The target is the DSP-PTPase phosphatase fused to NAD+ Kinase domain-containing protein, from Pseudomonadales.

Target sequence: MNTLDKIREMIGLTDLRFFNSASTTRTSLGFVKSLFRNGEDSAAIERDGLQGIFNYHPISEQIVTSGQPSPGHFPLIRAAGFTTVINLAPHGAENALPNEAELVQQQGMQYLHIPVAFDNPTEADFKRFCDAIDAAKQEKIFVHCAANMRVSAFIFRYRTQVLREDANTAQRDLHTLWKPFGVWAEFIAKA

Starting binder, the first baseline: MFTMRKLFERVYDSLNGGSPKEAAEDILDFLQEYLEENKGKELSSDEIQDLAIIINAIQVLEDKQ

A model of the two together, with the target as the first chain:
């Protein structure tokens, strides 16, 4: 057994090899690159807009998703009409912003932090997420985590289980970002 | 101390290097160094995601060979 297989077993990711995909690769490499970009400057953020946010992915008129925004993105999120930002990343994520709640609230938006453990997404986490979307009614919601892995899986379940959308349509959006593995394959299958 | 941030820095540098084979070998070596230095410590949820990302990068580079 090679060293990589031993490491996968140690951290509970024995099926990672089985779900390796182009989108999972792009998201993984994109995350690494996102950690070492030059500091944000307002000219670059203004030029690229919201679509420059790491792993930005719109879902509907109401819901847009992404990986971790930079501080300078929050004014753009507000200007685009969003009133709520939901963050599913724990505080310990490598690209987390220490004062994100303050950055969001300074723009007049509501900030909701639902930290989801990457190795243990729970039904309680999912209920909190669904309740947050329902509380926003028709207002626009910006939902992010570290890389849009957690969020895209939560959105998949919301679309298939709550909105009762066609699973193939929801799957195409999910698989644009990654192919869930391990506990995440189980989490999305419960839909 | 060999932190997760330092590990990602080494991964990033290897990905910008030359061949996929060399990058995969280097990243695996760095990963093994990290795990040995942090042996006995509990892995946080964030660290598990980070390690999954790094393992996937190695696998992709190995598959290109």
């Amino acid at each position: 057994m090679n060293t990589l297989d031993k490491i996968r077993e140690m951290i509970g990711l024995t099926d990672l090899r089985f779900f390796n995909s182009a989108s999972t690769t792009r998201t993984s490499l994109g995350f690494v690159k996102s950690l070492f970009r030059n500091g944000e400057d307002s000219a670059a953020i203004e030029r690229d807009g919201l679509q420059g946010i790491f792993n930005y992915h719109p879902i509907s008129e109401q819901i847009v998703t992404s990986g971790q925004p930079s501080p300078g993105h929050f004014p753009l999120i507000r200007a685009a009409g969003f009133t709520t930002v939901i963050n599913l990343a724990p505080h310990g994520a490598e690209n987390a912003l220490p004062n994100e709640a303050e950055l969001v609230q300074q723009q007049g938006m509501q900030y909701l932090h639902i930290p989801v453990a990457f190795d243990n997404p729970t039904e309680a986490d999912f209920k909190r997420f669904c309740d947050a979307i329902d509380a926003a009614k028709q207002e626009k919601i910006f939902v992010h985590c570290a890389a849009n892995m957690r969020v895209s899986a939560f959105i998949f379940r919301y679309r298939t289980q709550v909105l009762r959308e066609d699973a193939n349509t929801a799957q195409r959006d999910l698989h644009t970002l990654w192919k869930p593995f391990g506990v995440w394959a189980e989490f999305i299958a419960k839909a | 101390m060999f932190t997760m941030r330092k590990l990602f820095e080494r991964v990033y540098d290897s990905l910008n290097g030359g061949s996929p084979k060399e990058a995969a070998e280097d990243i695996l070596d760095f990963l093994q160094e990290y795990l040995e230095e942090n042996k006995g410590k509990e892995l946080s949820s964030d660290e598990i995601q980070d390690l999954a990302i790094i393992i996937n990068a190695i696998q992709v580079l190995e598959d290109k060979q």

Every structure described here, and every gain or loss in binding, is a computed prediction rather than a laboratory measurement.

## Mutant 1: positions 8 and 58

Two edits are made to the baseline: Phe8 to Trp, in helix 1, and Ile58 to Met, in helix 3. Phe8 packs against the target's Phe31, Val32, Leu35, Phe36 and Glu94, while Ile58 rests on the target's Leu4.

Predicted affinity for the pair of edits: a large decline from the baseline, which stays as it was. The model finds no arrangement of the mutant it can trust, so there are no new contacts to read. Trp is larger than Phe, and may be too bulky for this site, but the two edits are not separated.

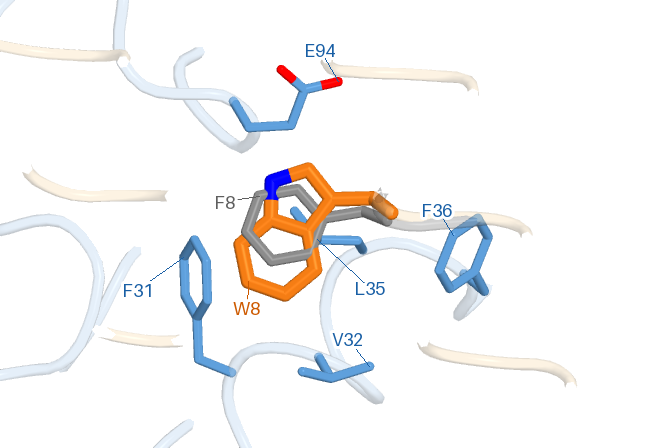
Phe8 to Trp, with the old side chain in gray, the new one in orange and the target's Phe31, Val32, Leu35, Phe36 and Glu94 in blue. Throughout, dashed lines are the polar contacts of just the one model drawn; a bond that most other predictions lack is treated as absent in the text.

## Mutant 2: positions 8, 31 and 55

The edits are Phe8 to His in helix 1, Leu31 to Met in helix 2 and Ile55 to Val in helix 3. Phe8 covers the same five target residues as before. Leu31 packs on the target's Ile7, and Ile55 on its Leu4, Arg8 and Leu16.

If the binder undergoes these edits, its complex with the target is predicted to form far less readily. The baseline is kept. No dependable pose emerges. His is more polar than Phe and probably suits a largely hydrophobic patch poorly, though either of the other edits could contribute.

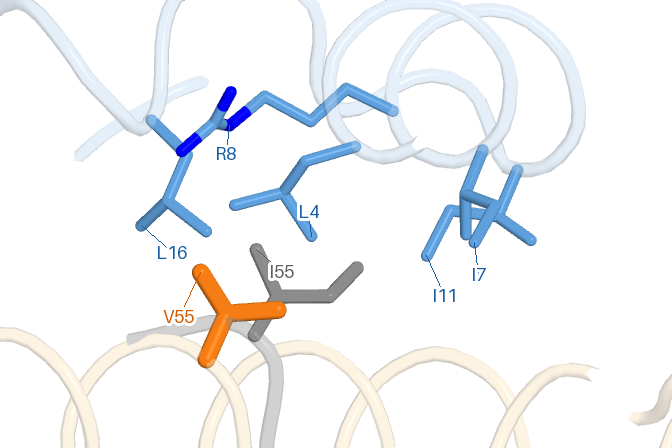
Ile55 to Val, laid onto the baseline's pose beside the target's Leu4, Ile7, Arg8, Ile11 and Leu16.

## Mutant 3: positions 12, 58 and 62

Here Tyr12 in helix 1 becomes Phe, and in helix 3 Ile58 becomes Leu and Glu62 becomes Lys. Tyr12 packs on the target's Val32, Lys33 and Phe36, Ile58 on its Leu4, and Glu62 only grazes Leu4.

With these edits, the overall complex is predicted to be much more loosely bound, and the baseline does not change. The mutant's interface cannot be modelled with confidence. The baseline's contacts do not explain so large a drop: two of the edits are conservative, and the third sits at the margin.

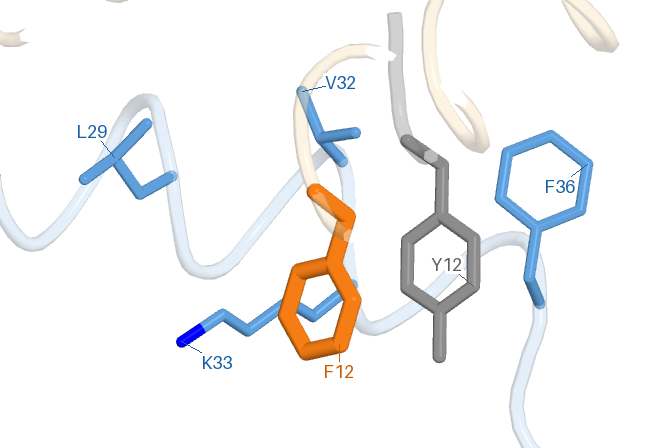
Tyr12 to Phe, laid onto the baseline's pose beside the target's Leu29, Val32, Lys33 and Phe36.

## Mutant 4: positions 5, 46 and 51

The edits are Arg5 to Lys in helix 1, with Asp46 to Glu and Leu51 to Arg in helix 3. Arg5 packs on the target's Leu35 and hydrogen-bonds to its backbone. Asp46 packs on the target's Pro90, Gly92 and Ala93, hydrogen-bonds to the backbone of the last two, and forms a salt bridge with Arg150. Leu51 packs on the target's Ile11.

The triple mutation is predicted to compromise affinity for the target severely, so the baseline stands. No reliable contacts can be listed. Arg51 is the likeliest problem, since it sets a charge against hydrophobic Ile11, but the trial does not isolate it.

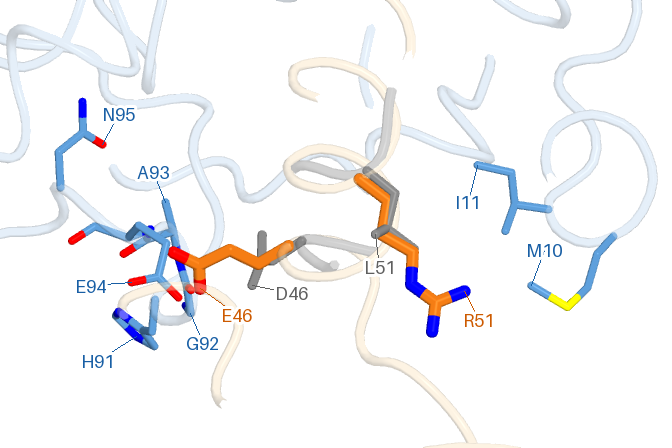
Asp46 to Glu and Leu51 to Arg, laid onto the baseline's pose near the target's Met10, Ile11, His91, Gly92, Ala93, Glu94 and Asn95.

## Mutant 5: positions 43 and 45

Leu43, in a loop, becomes Met, and Ser45, in helix 3, becomes Ile. Leu43 packs on the target's Ile11. Ser45 packs on the target's Ala117 and hydrogen-bonds to the backbone of Phe118.

Predicted affinity for this pair: a large decline from the baseline, which is retained. The model offers no trustworthy interface. Ile has no polar group in its side chain, so it cannot replace the hydrogen bond made by Ser45; that may be part of the cost.

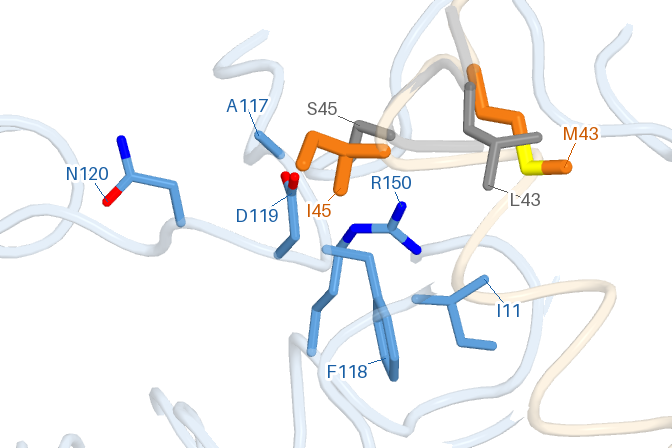
Leu43 to Met and Ser45 to Ile, laid onto the baseline's pose near the target's Ile11, Ala117, Phe118, Asp119, Asn120 and Arg150.

## Mutant 6: positions 45, 52 and 59

All three edits lie in helix 3: Ser45 to Ile, Ala52 to Leu and Gln59 to Arg. Ser45 has the contacts just described. Ala52 lies at the edge of contact with the target's Leu13 and Phe181, and Gln59 hydrogen-bonds to the target's Arg8.

If the binder undergoes these edits, its complex is expected to form far less readily. None is carried forward. Again the pose is too uncertain to interpret. Arg59 would bring a positive charge toward the target's own Arg8, a plausible source of repulsion, but the blame is shared among three edits.

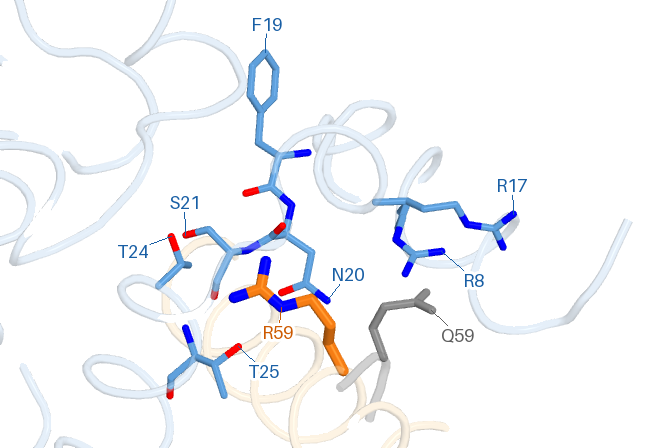
Gln59 to Arg, laid onto the baseline's pose near the target's Arg8, Arg17, Phe19, Asn20, Ser21, Thr24 and Thr25.

## Mutant 7: positions 45 and 50

Ser45 to Ile is now paired with Asp50 to Asn, also in helix 3. Ser45 makes its contacts with Ala117 and Phe118 of the target; Asp50 sits close to the target's Glu94, a meeting of like charges.

With these edits, the overall complex is predicted to be much more loosely bound, and the baseline remains. No settled pose is available. Removing the negative charge at position 50 looks helpful on paper, so the contacts do not explain any harm from Asn50. Losing the Ser45 hydrogen bond is the more natural suspect.

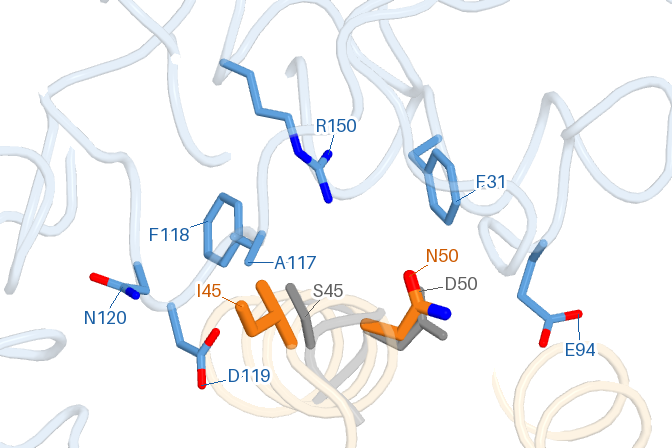
Ser45 to Ile and Asp50 to Asn, laid onto the baseline's pose near the target's Phe31, Glu94, Ala117, Phe118, Asp119, Asn120 and Arg150.

## Mutant 8: positions 8 and 9

Two neighbors in helix 1 change: Phe8 to Leu and Glu9 to Lys. Phe8 packs on the target's Phe31, Val32, Leu35, Phe36 and Glu94, and Glu9 packs on Phe36.

The double mutation is predicted to boost affinity for the target, and both edits enter the baseline. Leu8 keeps Leu35, Phe36 and Glu94, while Lys9 still packs on Phe36. Nearby, the binder's Arg5 now packs on Phe36 and hydrogen-bonds to the backbone of Glu94. Leu28 gains the target's Leu4, and Leu43 loses Ile11. The smaller Leu8 may give its neighbors room to resettle, but Lys9 could equally matter.

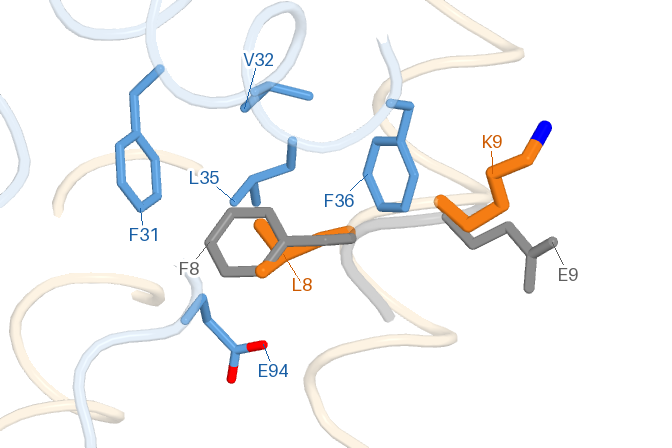
Phe8 to Leu and Glu9 to Lys, beside the target's Phe31, Val32, Leu35, Phe36 and Glu94.

## Mutant 9: positions 8 and 48

Leu8 in helix 1 becomes Asn, and Ile48 in helix 3 becomes Val. Leu8 packs on the target's Leu35, Phe36 and Glu94; Ile48 packs on its Ile11 and Asp119.

Predicted affinity for this pair: a large decline from the baseline, which keeps Leu8 and Ile48. The modelled interface is not dependable. Asn is polar where Leu8 meets Leu35 and Phe36, a likely mismatch, though Val48 came with it.

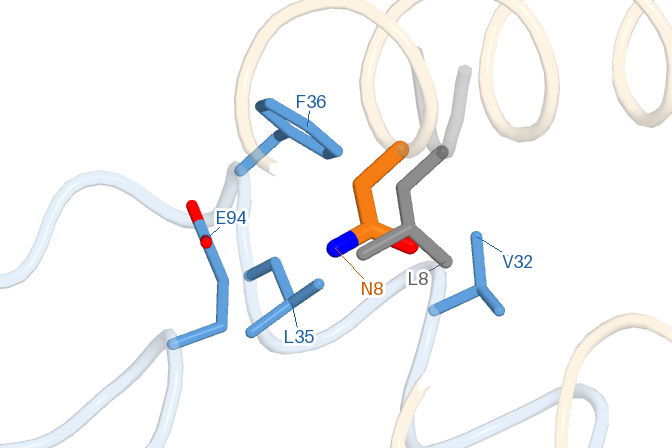
Leu8 to Asn, beside the target's Val32, Leu35, Phe36 and Glu94.

## Mutant 10: positions 31, 32 and 52

Helix 2 takes Leu31 to Phe and Gln32 to Arg; helix 3 takes Ala52 to Val. Leu31 packs on the target's Ile7, Gln32 on its Thr3 and Ala52 on its Phe181.

If the binder undergoes these edits, its complex is predicted to form less readily, so the baseline is unchanged. Phe31 holds Ile7 and adds Ile11, and Val52 still meets Phe181. Arg32, however, leaves Thr3 for Met10 and lies close to the target's Lys6. Elsewhere, Arg5 loses its hydrogen bond to the backbone of Leu35, and Asp63 loses one to Asn20. Repulsion between Arg32 and Lys6 is a reasonable partial explanation.

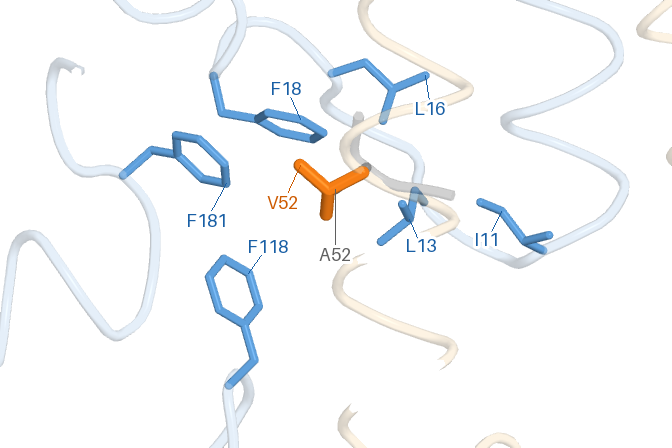
Ala52 to Val, near the target's Ile11, Leu13, Leu16, Phe18, Phe118 and Phe181.

## Mutant 11: positions 4, 8 and 45

The edits are Met4 to Arg and Leu8 to Val in helix 1, and Ser45 to Tyr in helix 3. Met4 lies at the fringe of the target's Glu94. Leu8 packs on Leu35, Phe36 and Glu94. Ser45 packs on Ala117 and hydrogen-bonds to Asp119 and the backbone of Phe118.

With these edits, the overall complex is predicted to be much more loosely bound; the baseline holds. No convincing pose results. Tyr is far larger than Ser and may crowd its site, but the trial cannot single it out.

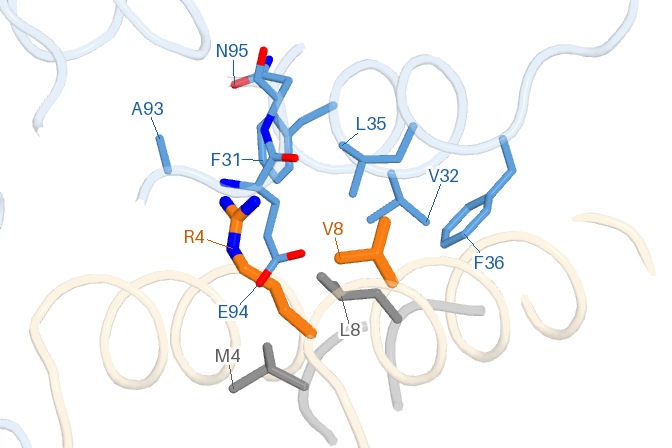
Leu8 to Val and Met4 to Arg, laid onto the baseline's pose near the target's Phe31, Val32, Leu35, Phe36, Ala93, Glu94 and Asn95.

## Mutant 12: positions 53 and 63

In helix 3, Ile53 becomes Gly and Asp63 becomes Leu. Ile53 packs on the target's Ser28 and Phe31; Asp63 hydrogen-bonds to its Asn20.

The double mutation is predicted to compromise affinity for the target severely, and neither edit is kept. Gly53 has only marginal contact with Phe18 and Ser28, and Leu63 holds no lasting contact. Arg5 also loses Phe36, although Leu43 regains Ile11. Gly has almost no side chain with which to cover Phe31, which probably accounts for some of the loss.

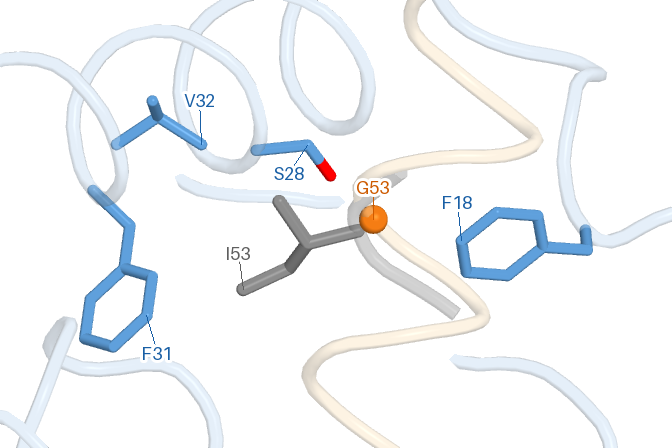
Ile53 to Gly, beside the target's Phe18, Ser28, Phe31 and Val32.

## Mutant 13: positions 5, 35 and 63

Arg5 in helix 1 becomes Phe, Leu35 in helix 2 becomes Met, and Asp63 in helix 3 becomes Asn. Arg5 packs on the target's Phe36, forms a salt bridge with Glu94, and hydrogen-bonds to the backbone of Leu35 and Glu94. Leu35 of the binder packs on the target's Ile7 and Met10, and Asp63 hydrogen-bonds to Asn20.

Predicted affinity for the three edits: a large decline from the baseline, which carries on unaltered. The mutant's contacts cannot be assigned. Phe5 has no charge to pair with Glu94, a likely but unisolated cause.

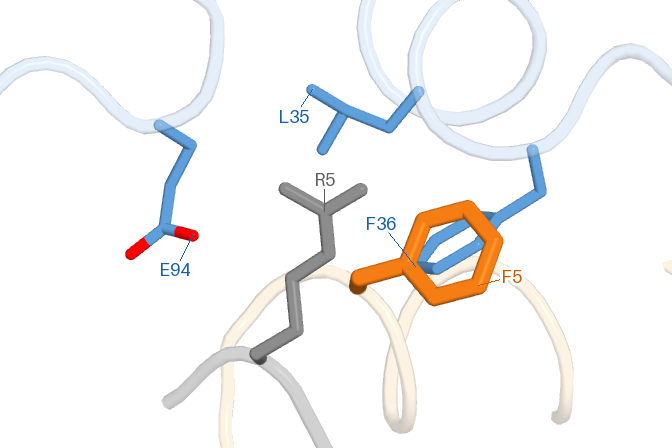
Arg5 to Phe, laid onto the baseline's pose beside the target's Leu35, Phe36 and Glu94.

## Mutant 14: positions 32, 46 and 49

Gln32 in helix 2 becomes Glu; in helix 3, Asp46 becomes Glu and Gln49 becomes Phe. Gln32 packs on the target's Thr3. Asp46 packs on Pro90, Gly92 and Ala93, with a hydrogen bond to the backbone of Ala93. Gln49 packs on Phe118 and hydrogen-bonds to Arg150.

If the binder undergoes these edits, its complex is predicted to form more readily, and all three join the baseline. Glu32 adds a hydrogen bond to Thr3. Glu46 keeps its packing and forms a salt bridge with Arg150. Phe49 packs on Phe31, Phe118, Ala146 and Met149. The aromatic, hydrophobic Phe49 seems well matched to those neighbors, but the gain belongs to the set.

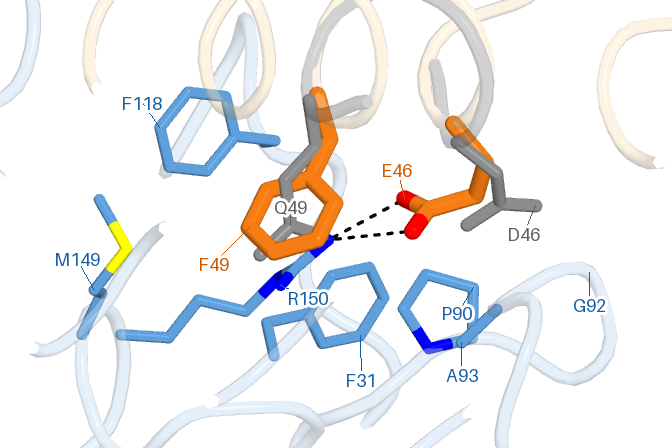
Asp46 to Glu and Gln49 to Phe, near the target's Phe31, Pro90, Gly92, Ala93, Phe118, Met149 and Arg150.

## Mutant 15: positions 15, 55 and 59

Leu15 in helix 1 becomes Asn, while Ile55 and Gln59 in helix 3 become Phe and Glu. Leu15 packs on the target's Leu29, Ile55 on its Leu4, Ile7, Arg8 and Leu16, and Gln59 hydrogen-bonds to Arg8.

With these edits, the overall complex is predicted to be much more loosely bound. The baseline is not replaced, and no clear interface can be described. Glu59 would face Arg8 with an opposite charge, so it is not an obvious culprit; polar Asn15 against Leu29 is a likelier one.

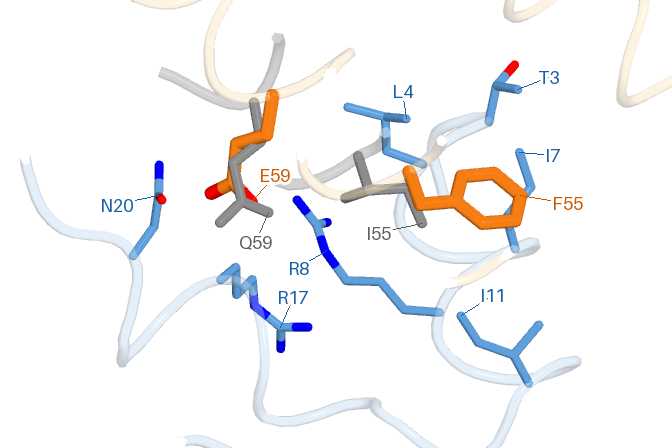
Ile55 to Phe and Gln59 to Glu, laid onto the baseline's pose near the target's Thr3, Leu4, Ile7, Arg8, Ile11, Arg17 and Asn20.

## Mutant 16: positions 9 and 53

Lys9 in helix 1 becomes Ile, and Ile53 in helix 3 becomes Lys. Lys9 packs on the target's Phe36, and Ile53 on its Ser28 and Phe31.

The double mutation is predicted to compromise affinity for the target severely, leaving the baseline in place. Its pose is too poorly defined to give contacts. Lys53 would put a positive charge beside hydrophobic Phe31, which may be unfavorable, though Ile9 is also untested alone.

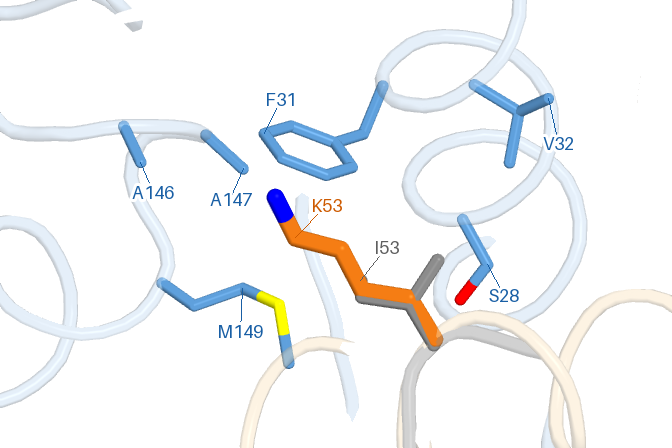
Ile53 to Lys, laid onto the baseline's pose near the target's Ser28, Phe31, Val32, Ala146, Ala147 and Met149.

## Mutant 17: positions 32 and 52

Glu32 in helix 2 becomes Leu, and Ala52 in helix 3 becomes Arg. Glu32 packs on the target's Thr3 and hydrogen-bonds to it; Ala52 packs on Phe181.

Predicted affinity for this pair: a decline from the baseline, which keeps Glu32 and Ala52. Leu32 shifts to the target's Ile7. Arg52 packs on Leu13, Leu16 and Phe181 and forms a salt bridge with Asp15. Yet Ile48 loses Ile11, and Ile55 loses Ile7. Leu32 cannot keep the polar link to Thr3, and the new salt bridge apparently does not make up for the combined losses.

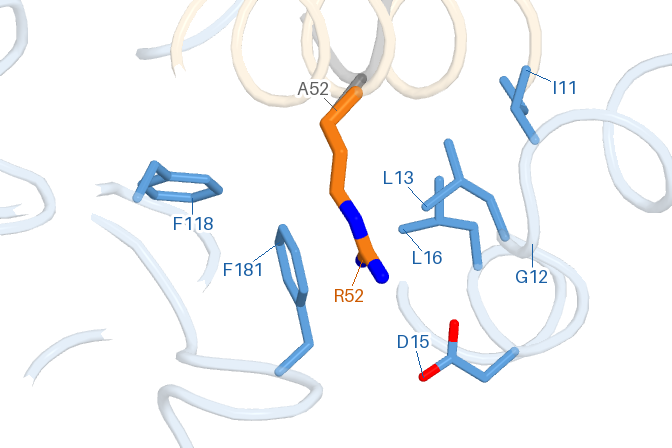
Ala52 to Arg, near the target's Ile11, Gly12, Leu13, Asp15, Leu16, Phe118 and Phe181.

## Mutant 18: positions 53 and 60

Both edits are in helix 3: Ile53 to Gln and Val60 to Ala. Ile53 packs on the target's Ser28 and Phe31, while Val60 comes only to the edge of Asn20.

If the binder undergoes these edits, its complex is predicted to form more readily, and both are adopted. Gln53 hydrogen-bonds to Ser28 and packs on Ser28, Phe31 and Met149. Ala60 packs on Thr25. Gln is polar enough to bond with Ser28 yet uncharged, which may suit this mixed site; Ala60's share is unknown.

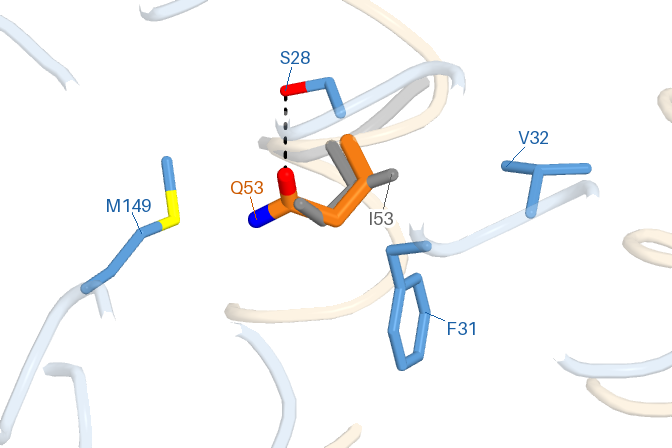
Ile53 to Gln, beside the target's Ser28, Phe31, Val32 and Met149.

## The final design

Mutant 18 is the best design overall, with a large predicted improvement over the starting binder. It carries Leu8, Lys9, Glu32, Glu46, Phe49, Gln53 and Ala60.

Final sequence: MFTMRKLLKRVYDSLNGGSPKEAAEDILDFLEEYLEENKGKELSSEEIFDLAQIINAIQALEDKQ

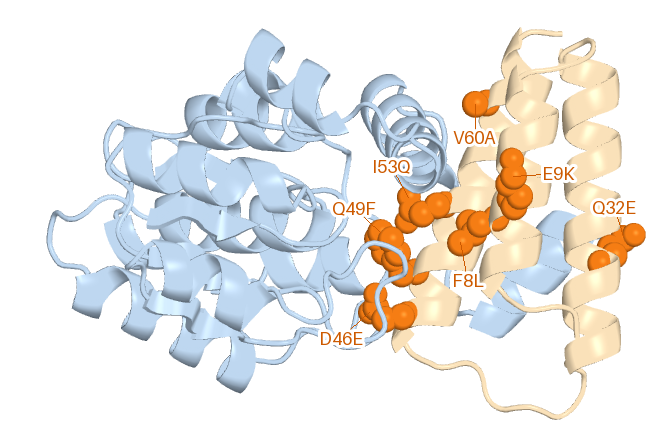
The whole final complex, with the target in pale blue, the binder in pale orange and the side chains that differ from the start as orange spheres.

## What this target wants from a binder

The predictions favor a three-helix binder with hydrophobic side chains where it meets hydrophobic target residues, and polar or charged ones where a partner waits.

In helix 1, position 8 favors Leu against Leu35 and Phe36; Trp, His, Asn and Val all appear in failed combinations. Arg5 suits Glu94, and neither Lys nor Phe fared well there, always in company. Leu15 and Tyr12 complete this face.

In helix 2, Leu31 and Leu35 cover Ile7, with Leu35 also reaching Met10. Position 32 favors Glu, which bonds with Thr3; Arg and Leu came with predicted declines.

Helix 3 carries the most varied chemistry. Ser45 is best left small and polar: Ile failed with three different sets of partners, and Tyr with one. An acid at 46 can pair with Arg150. Glu46 appears in both a failed set and a successful one, so its own effect is unclear. Phe49 suits the patch of Phe31, Phe118 and Ala146. Position 53 favors neutral, polar Gln over Gly or Lys, and Gln59 serves Arg8 better than Arg or Glu did in their combinations. Ile48, Leu51, Ile55 and Ile58 supply hydrophobic packing, and even modest replacements there accompanied large predicted losses. Ala52 is best kept, since Leu, Val and Arg all came with declines.

What to avoid, then, is charge against hydrophobic residues, positive charge near Lys6 or Arg8, and the loss of polar partners at Ser28, Glu94 and the backbone of Phe118. Because every mutant combined edits, these are leanings rather than proofs, and single-edit tests would sharpen them.